User: The target is bacterial adenosylcobinamide kinase: MGKIVFVIGGARSGKSKFAMELAKKEAKEVVYIATTLAQDEEMKLRIKKHIKSRPKDWKTIEEPLDLPRAIRNIKGKGKVVLIDCITLYISNVLLKGYSEKKKPREINRLNDWILEEAGKMVSAINASPHIFIIVSNEVGMSIVPENRLARLFRDIHGETNQIISRNAESVYMVVAGIPTKIK
The starting minibinder is: SMTREEKFVEVFKLVVAVLNNPGNKEGVDKRLKELKKFPKSLQNEAFSPFQFSDMDDFVKEIEYLRENR

Backbone model:
Amino acid sequence: MGKIVFVIGGARSGKSKFAMELAKKEAKEVVYIATTLAQDEEMKLRIKKHIKSRPKDWKTIEEPLDLPRAIRNIKGKGKVVLIDCITLYISNVLLKGYSEKKKPREINRLNDWILEEAGKMVSAINASPHIFIIVSNEVGMSIVPENRLARLFRDIHGETNQIISRNAESVYMVVAGIPTKIK
Amino acid sequence: SMTREEKFVEVFKLVVAVLNNPGNKEGVDKRLKELKKFPKSLQNEAFSPFQFSDMDDFVKEIEYLRENR
Repeated sequence: MGKIVFVIGGARSGKSKFAMELAKKEAKEVVYIATTLAQDEEMKLRIKKHIKSRPKDWKTIEEPLDLPRAIRNIKGKGKVVLIDCITLYISNVLLKGYSEKKKPREINRLNDWILEEAGKMVSAINASPHIFIIVSNEVGMSIVPENRLARLFRDIHGETNQIISRNAESVYMVVAGIPTKIK
Repeated sequence: SMTREEKFVEVFKLVVAVLNNPGNKEGVDKRLKELKKFPKSLQNEAFSPFQFSDMDDFVKEIEYLRENR
């Protein structure tokens, strides 16, 4: 059965550094799932000079849109998997499905679908033999935005954080470089 | 021609695109230039869900991510 360590924090909190330190303590070889979406196809993204802070023997999987599948496809047993980050994953998935022209009912369906995908992610983790360290932004102190897309993002992101934290063995909040275990 | 809501969607997409690849300096610079063409009020509204107060704060986060990813 898979195990979740959830790491949350604000911008420039040190949350990614702390998560990386946890991963290093757990295993020499870590599977890193990058949820970034490559946008500059003309920029010859094959030049990998931007991977500077990770140990060179870590395997990187780039998956911006389908975390449940990426998790199911991790082979072997007892690996440590670092997912950085849920915030970008949610933004990528939301922007793929969002249109200003969608009616409220269509927006509700998009919302429900994204939360379903978050549930499938947890299910895939639970079915796997690996330990997952998952990074996300903390959103509990944010101002309620006026724009529909921004509100939708904030709400989905917050609900996804709750889904993950409920299923996590431990949760850390990182503030000013200092991790505090809150679960 | 673009409505205010359509403009916001474009601004939000630019912010997310930058956050998705902060190590690509050329791509970041191009997108920041595009982002600055929109009113500051739209920029700041797109920054708010990520808890950035303004463009300067956003740029500091980009630099941080480049150094710490």

Expert: All structures and binding outcomes here are computed predictions, not laboratory measurements.

User: The first round mutates binder K to H at position 30 and Y to F at position 64. K30 salt-bridges target E42; Y64 contacts target R12 and G14. What consequence does this have for binding?

Expert: Essentially none is predicted, so the start remains the incumbent. F64 still lies against R12, but the salt bridge and a hydrogen bond to G14's backbone disappear, suggesting both are dispensable.

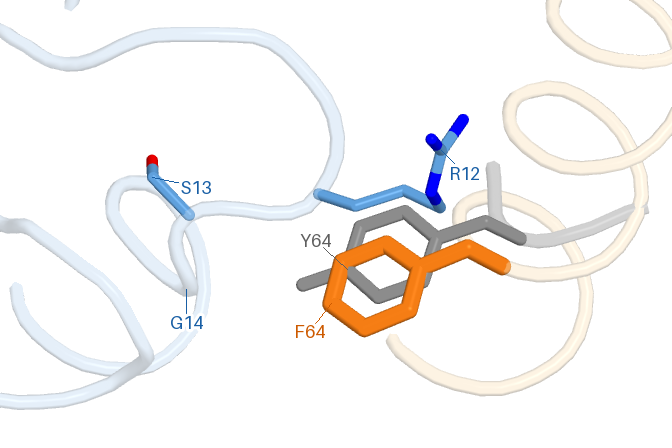
Y to F at position 64, old side chain gray and new orange, with target R12 and G14 in blue. Dashes in these pictures mark polar contacts in a single prediction; the text counts only contacts that most of the models share.

User: Next are Q to G at position 51, F to L at 52 and E to D at 61. The originals contact target E138, A11, and both A11 and R12, respectively. Improvement or liability?

Expert: Predicted binding improves, making this the incumbent. D61 keeps a salt bridge to R12, while G51 and L52 only graze the target. Smaller residues may suit these target loops, though no mutation earns individual credit.

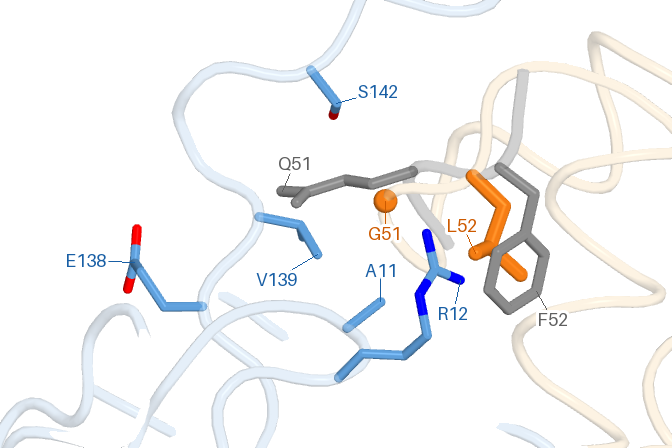
Q to G at position 51 and F to L at 52, with target A11, E138 and V139.

User: Real talk, is D to Q at position 61, the partner of target R12, bad news?

Expert: No, the prediction is neutral, and the incumbent stays. Q61 hydrogen-bonds to R12, apparently an adequate substitute for the salt bridge.

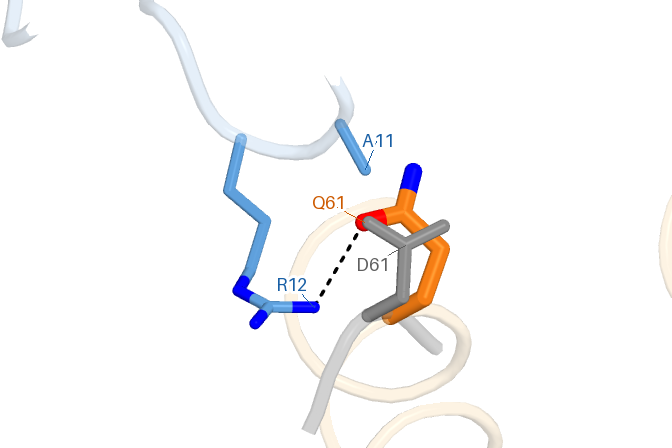
D to Q at position 61, with target A11 and R12.

User: What follows from E to F at position 45 and D to N at 61? E45 hydrogen-bonds to the backbone of target E146 and N147; D61 pairs with R12.

Expert: Predicted binding becomes much weaker. F45 finds no stable contact, and N61 only brushes the target. Since position 61 tolerated losing its charge, the likelier cause is a ring that cannot replace glutamate's hydrogen bonds.

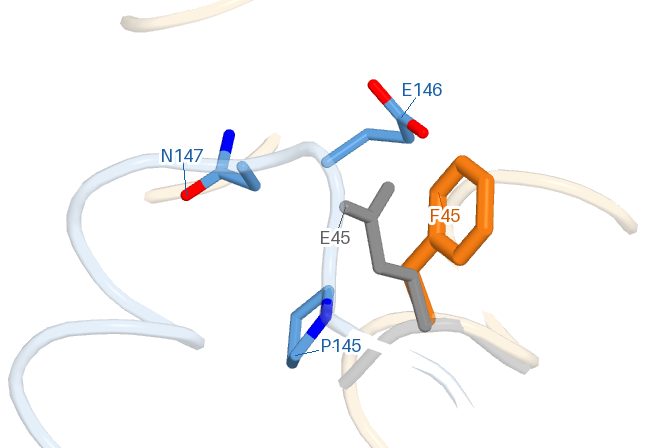
E to F at position 45, with target P145, E146 and N147.

User: Do E to G at position 5 and D to P at 61 help or hurt? E5 hydrogen-bonds to target Y98 and N147; D61 pairs with R12.

Expert: They're a predicted liability. Those polar bonds vanish, though P61 rests against R12. Glycine and proline may also destabilize their helices.

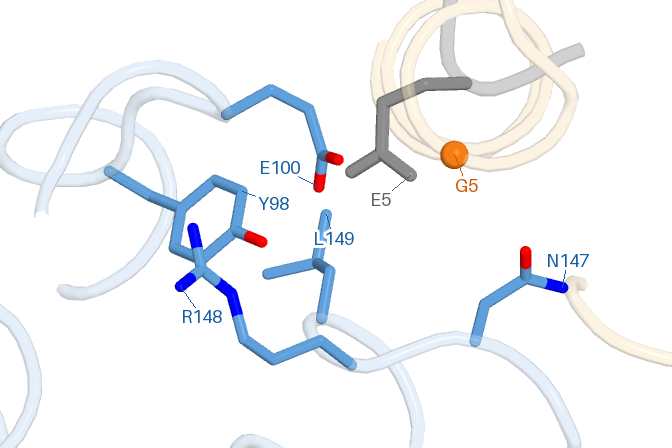
E to G at position 5, with target Y98, E100 and N147.

User: Are N to A at position 20 and F to H at 50 bad news? N20 hydrogen-bonds to target L37 and N92; F50 sits against target T87 and F153.

Expert: No, modelled binding holds, and the incumbent stays. A20 keeps only L37, and H50 makes glancing contacts. New salt bridges from binder K30 and R31 to target E42 may compensate.

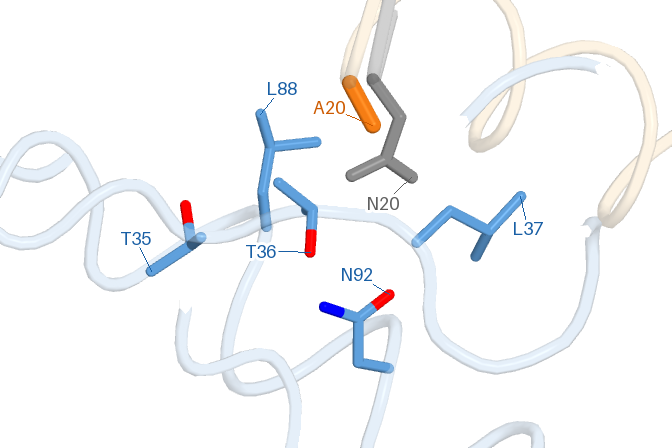
N to A at position 20, with target T36, L37 and N92.

User: Consider F to W at position 12, N to Y at 21 and E to G at 45. F12 touches target L95, L149 and F153, N21 target I47, and E45 the target's N147 loop. What happens?

Expert: Predicted binding weakens. W12 keeps its partners and hydrogen-bonds to target S91, Y21 shifts to target L37, and G45 releases the loop. Losing E45 again looks costly, but its effect isn't isolated.

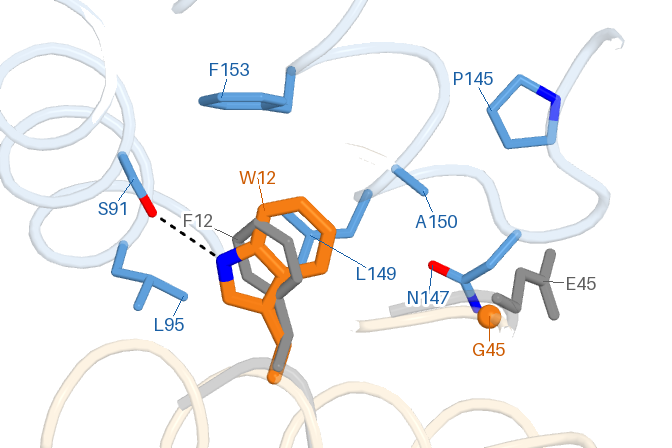
F to W at position 12 and E to G at 45, with target S91, L95, N147 and F153.

User: Does P to W at position 49, which touches target F153 from helix 3, improve binding?

Expert: It's a predicted liability. W49 reaches more target residues, including V139, A150 and R154, but binder F50 loses F153. The bulky indole probably crowds its neighbours.

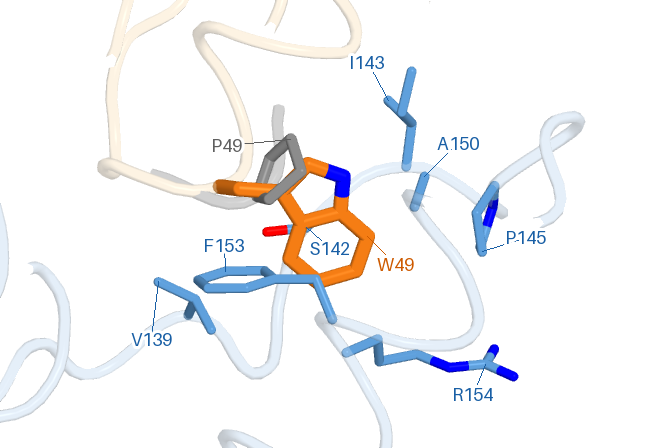
P to W at position 49, with target V139, A150, F153 and R154.

User: Is S to N at position 48, which skims target S142 and I143, bad news?

Expert: No, it's neutral in the prediction and isn't kept. N48 skims the same pair, suggesting a peripheral position.

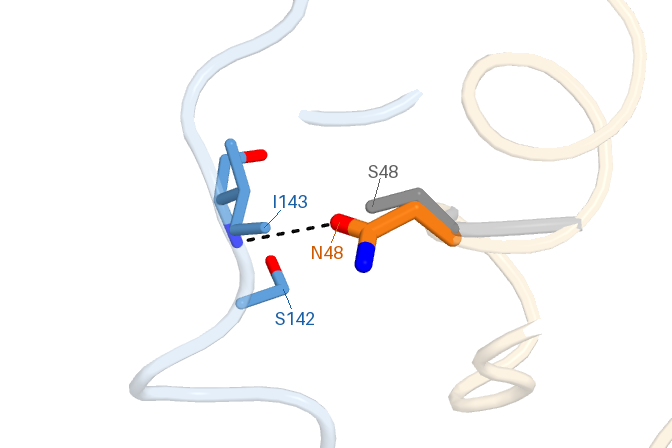
S to N at position 48, with target S142 and I143.

User: What do R to Y at position 31 and K to G at 60 do? R31 leans on target M43; K60 hardly reaches target R12.

Expert: Predicted binding is about unchanged, so the incumbent stands. Y31 has no lasting contact and G60 stays marginal. Binder D61 loses its salt bridge, which again seems expendable.

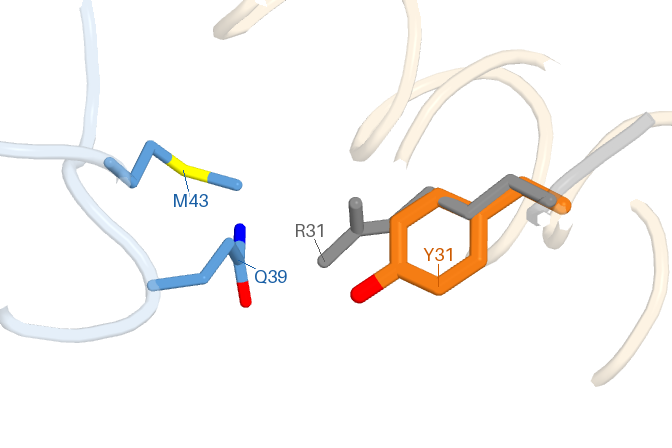
R to Y at position 31, with target Q39 and M43.

User: Are the loop mutations G to Y at position 23 and N to D at 24 an improvement or a liability? G23 grazes target H50; N24 hydrogen-bonds to target R46.

Expert: They improve predicted binding and join the incumbent. Y23 covers target I47 and I51, while D24 meets target M43. Burying that hydrophobic patch plausibly helps, although the mutations aren't separated.

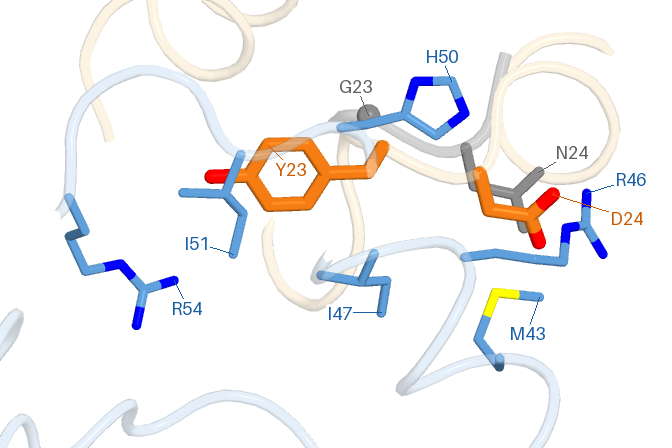
G to Y at position 23 and N to D at 24, with target M43, R46, I47 and I51.

User: Now E to I at position 5, V to H at 16 and S to V at 48. E5 bonds to target N147, V16 touches target S91 and L95, and S48 skims target S142. Bad news?

Expert: Yes, predicted binding suffers badly. I5 meets target E100, V48 target P145, and H16 hydrogen-bonds to target S91 and N92. Yet binder V9, K13 and N20 lose contacts, so the larger, polar histidine may dislodge helix 1.

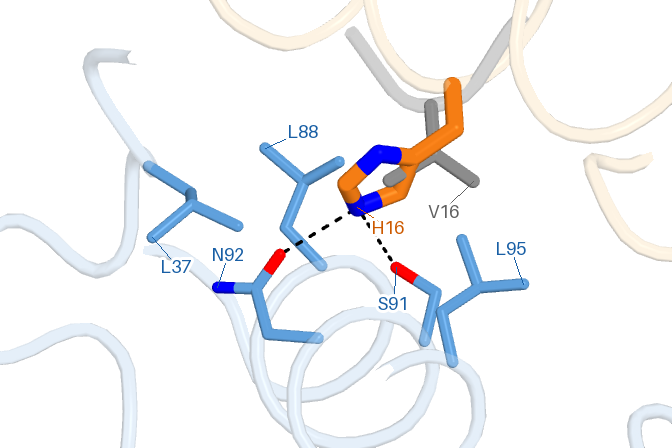
V to H at position 16, with target S91, N92 and L95.

User: What consequence does E to P at position 5, the partner of target N147, have?

Expert: Practically none is predicted, and the incumbent remains. P5 trades the hydrogen bond for contact with target E100. Proline is probably tolerated this early in a helix.

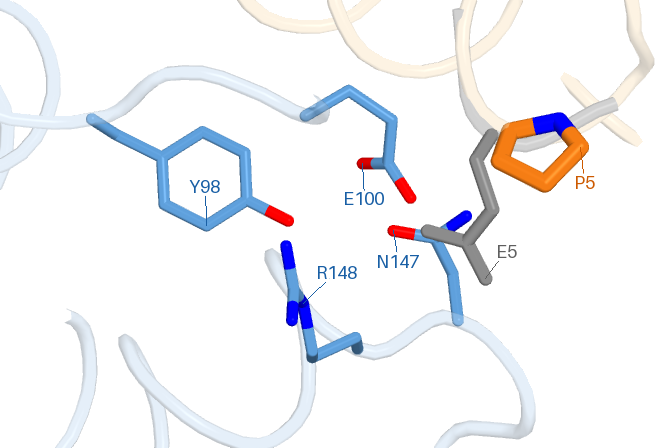
E to P at position 5, with target E100 and N147.

User: Does P to L at position 49, against target F153, help or hurt?

Expert: It improves predicted binding and becomes the incumbent. L49 touches both target A150 and F153, while binder F50 keeps its packing. Leucine seems to fill hydrophobic space that tryptophan overfills.

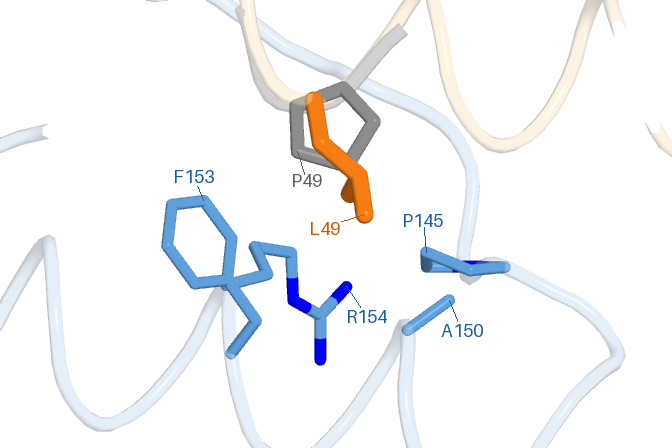
P to L at position 49, with target A150 and F153.

User: Are R to H at position 4, G to L at 51 and N to D at 68 bad news? The originals lightly touch the target around N147, V139 and S53, respectively.

Expert: Yes, predicted binding drops sharply. H4 hydrogen-bonds to N147 as binder E5 loses its hold there, L51 presses on target G10 and N137, and D68 stays peripheral. Crowding at 51 is plausible but unproven.

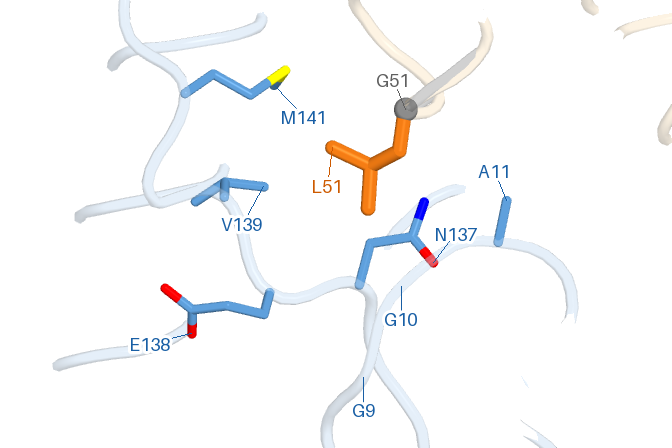
G to L at position 51, with target G10, A11 and N137.

User: What does N to F at position 20 do? N20 nestles against target T36, L37 and L88, hydrogen-bonding to L37's backbone and target N92.

Expert: Modelled binding becomes weaker. F20 loses both hydrogen bonds and reaches target I47, while binder Y23 loses I47 and I51. Since alanine was tolerated, competition with Y23 may matter more than the lost bonds.

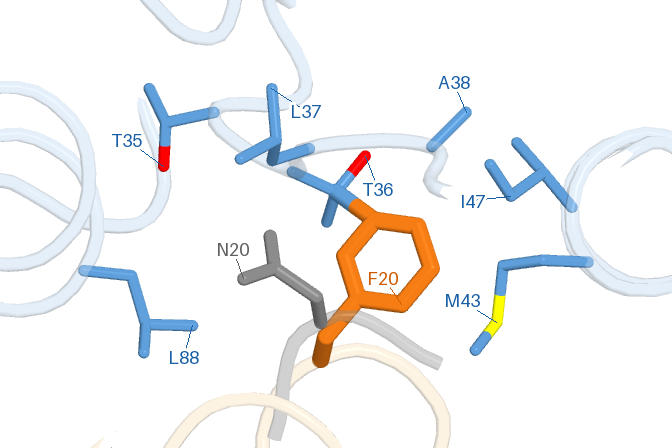
N to F at position 20, with target T36, L37 and I47.

User: Do F to K at position 8 and F to H at 50 improve binding? F8 lies against target N147, L149 and A150; F50 against target T87 and F153.

Expert: They're a severe predicted liability. K8 keeps only N147, and H50 sits loosely. Histidine was tolerated earlier in another combination, so suspicion falls on putting a charge against F8's largely nonpolar patch.

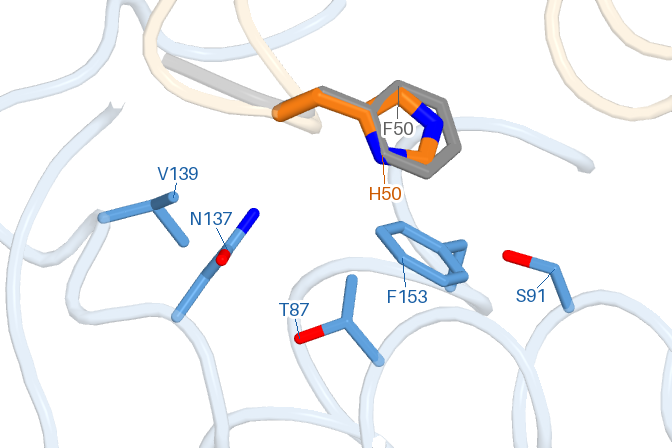
F to H at position 50, with target T87 and F153.

User: Real talk, are F to I at position 50 and K to G at 60 bad news? F50 contacts target T87 and F153; K60 grazes target R12.

Expert: Yes, predicted binding suffers. I50 loses F153, G60 stays marginal, and binder Y23 leaves its patch. G60 was tolerated before, so the shorter, branched isoleucine is the likelier cause.

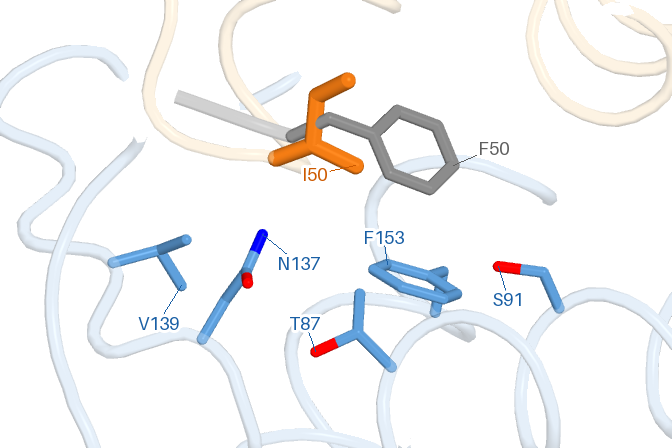
F to I at position 50, with target T87, V139 and F153.

User: Which design ranks best overall, and what does this target want?

Expert: The incumbent carrying Y23, D24, L49, G51, L52 and D61, predicted to bind far better than the start: SMTREEKFVEVFKLVVAVLNNPYDKEGVDKRLKELKKFPKSLQNEAFSLFGLSDMDDFVKDIEYLRENR

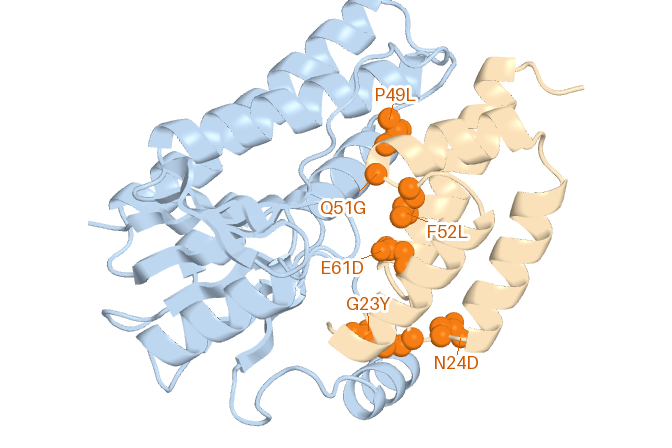
The final complex, target pale blue and binder pale orange, with side chains that differ from the start as orange spheres.

The predictions favor a hydrophobic binder face: F8, F12 and V16 against target L95, L149 and F153, a medium-sized leucine at 49, and a ring at 50. Around it, they favor Y23 with D24 over target M43, I47 and I51, E45 bonding to the backbone of the target's N147 loop, and compact residues at 20 and 51. Binder D57 and D61 pair with target R12, though the charge at 61 appears optional.

They disfavor large aromatics at 20 and 49. Less certainly, because those mutations come in groups, they disfavor bulk at 16 or 51, charge at 8, isoleucine at 50 and losing E45.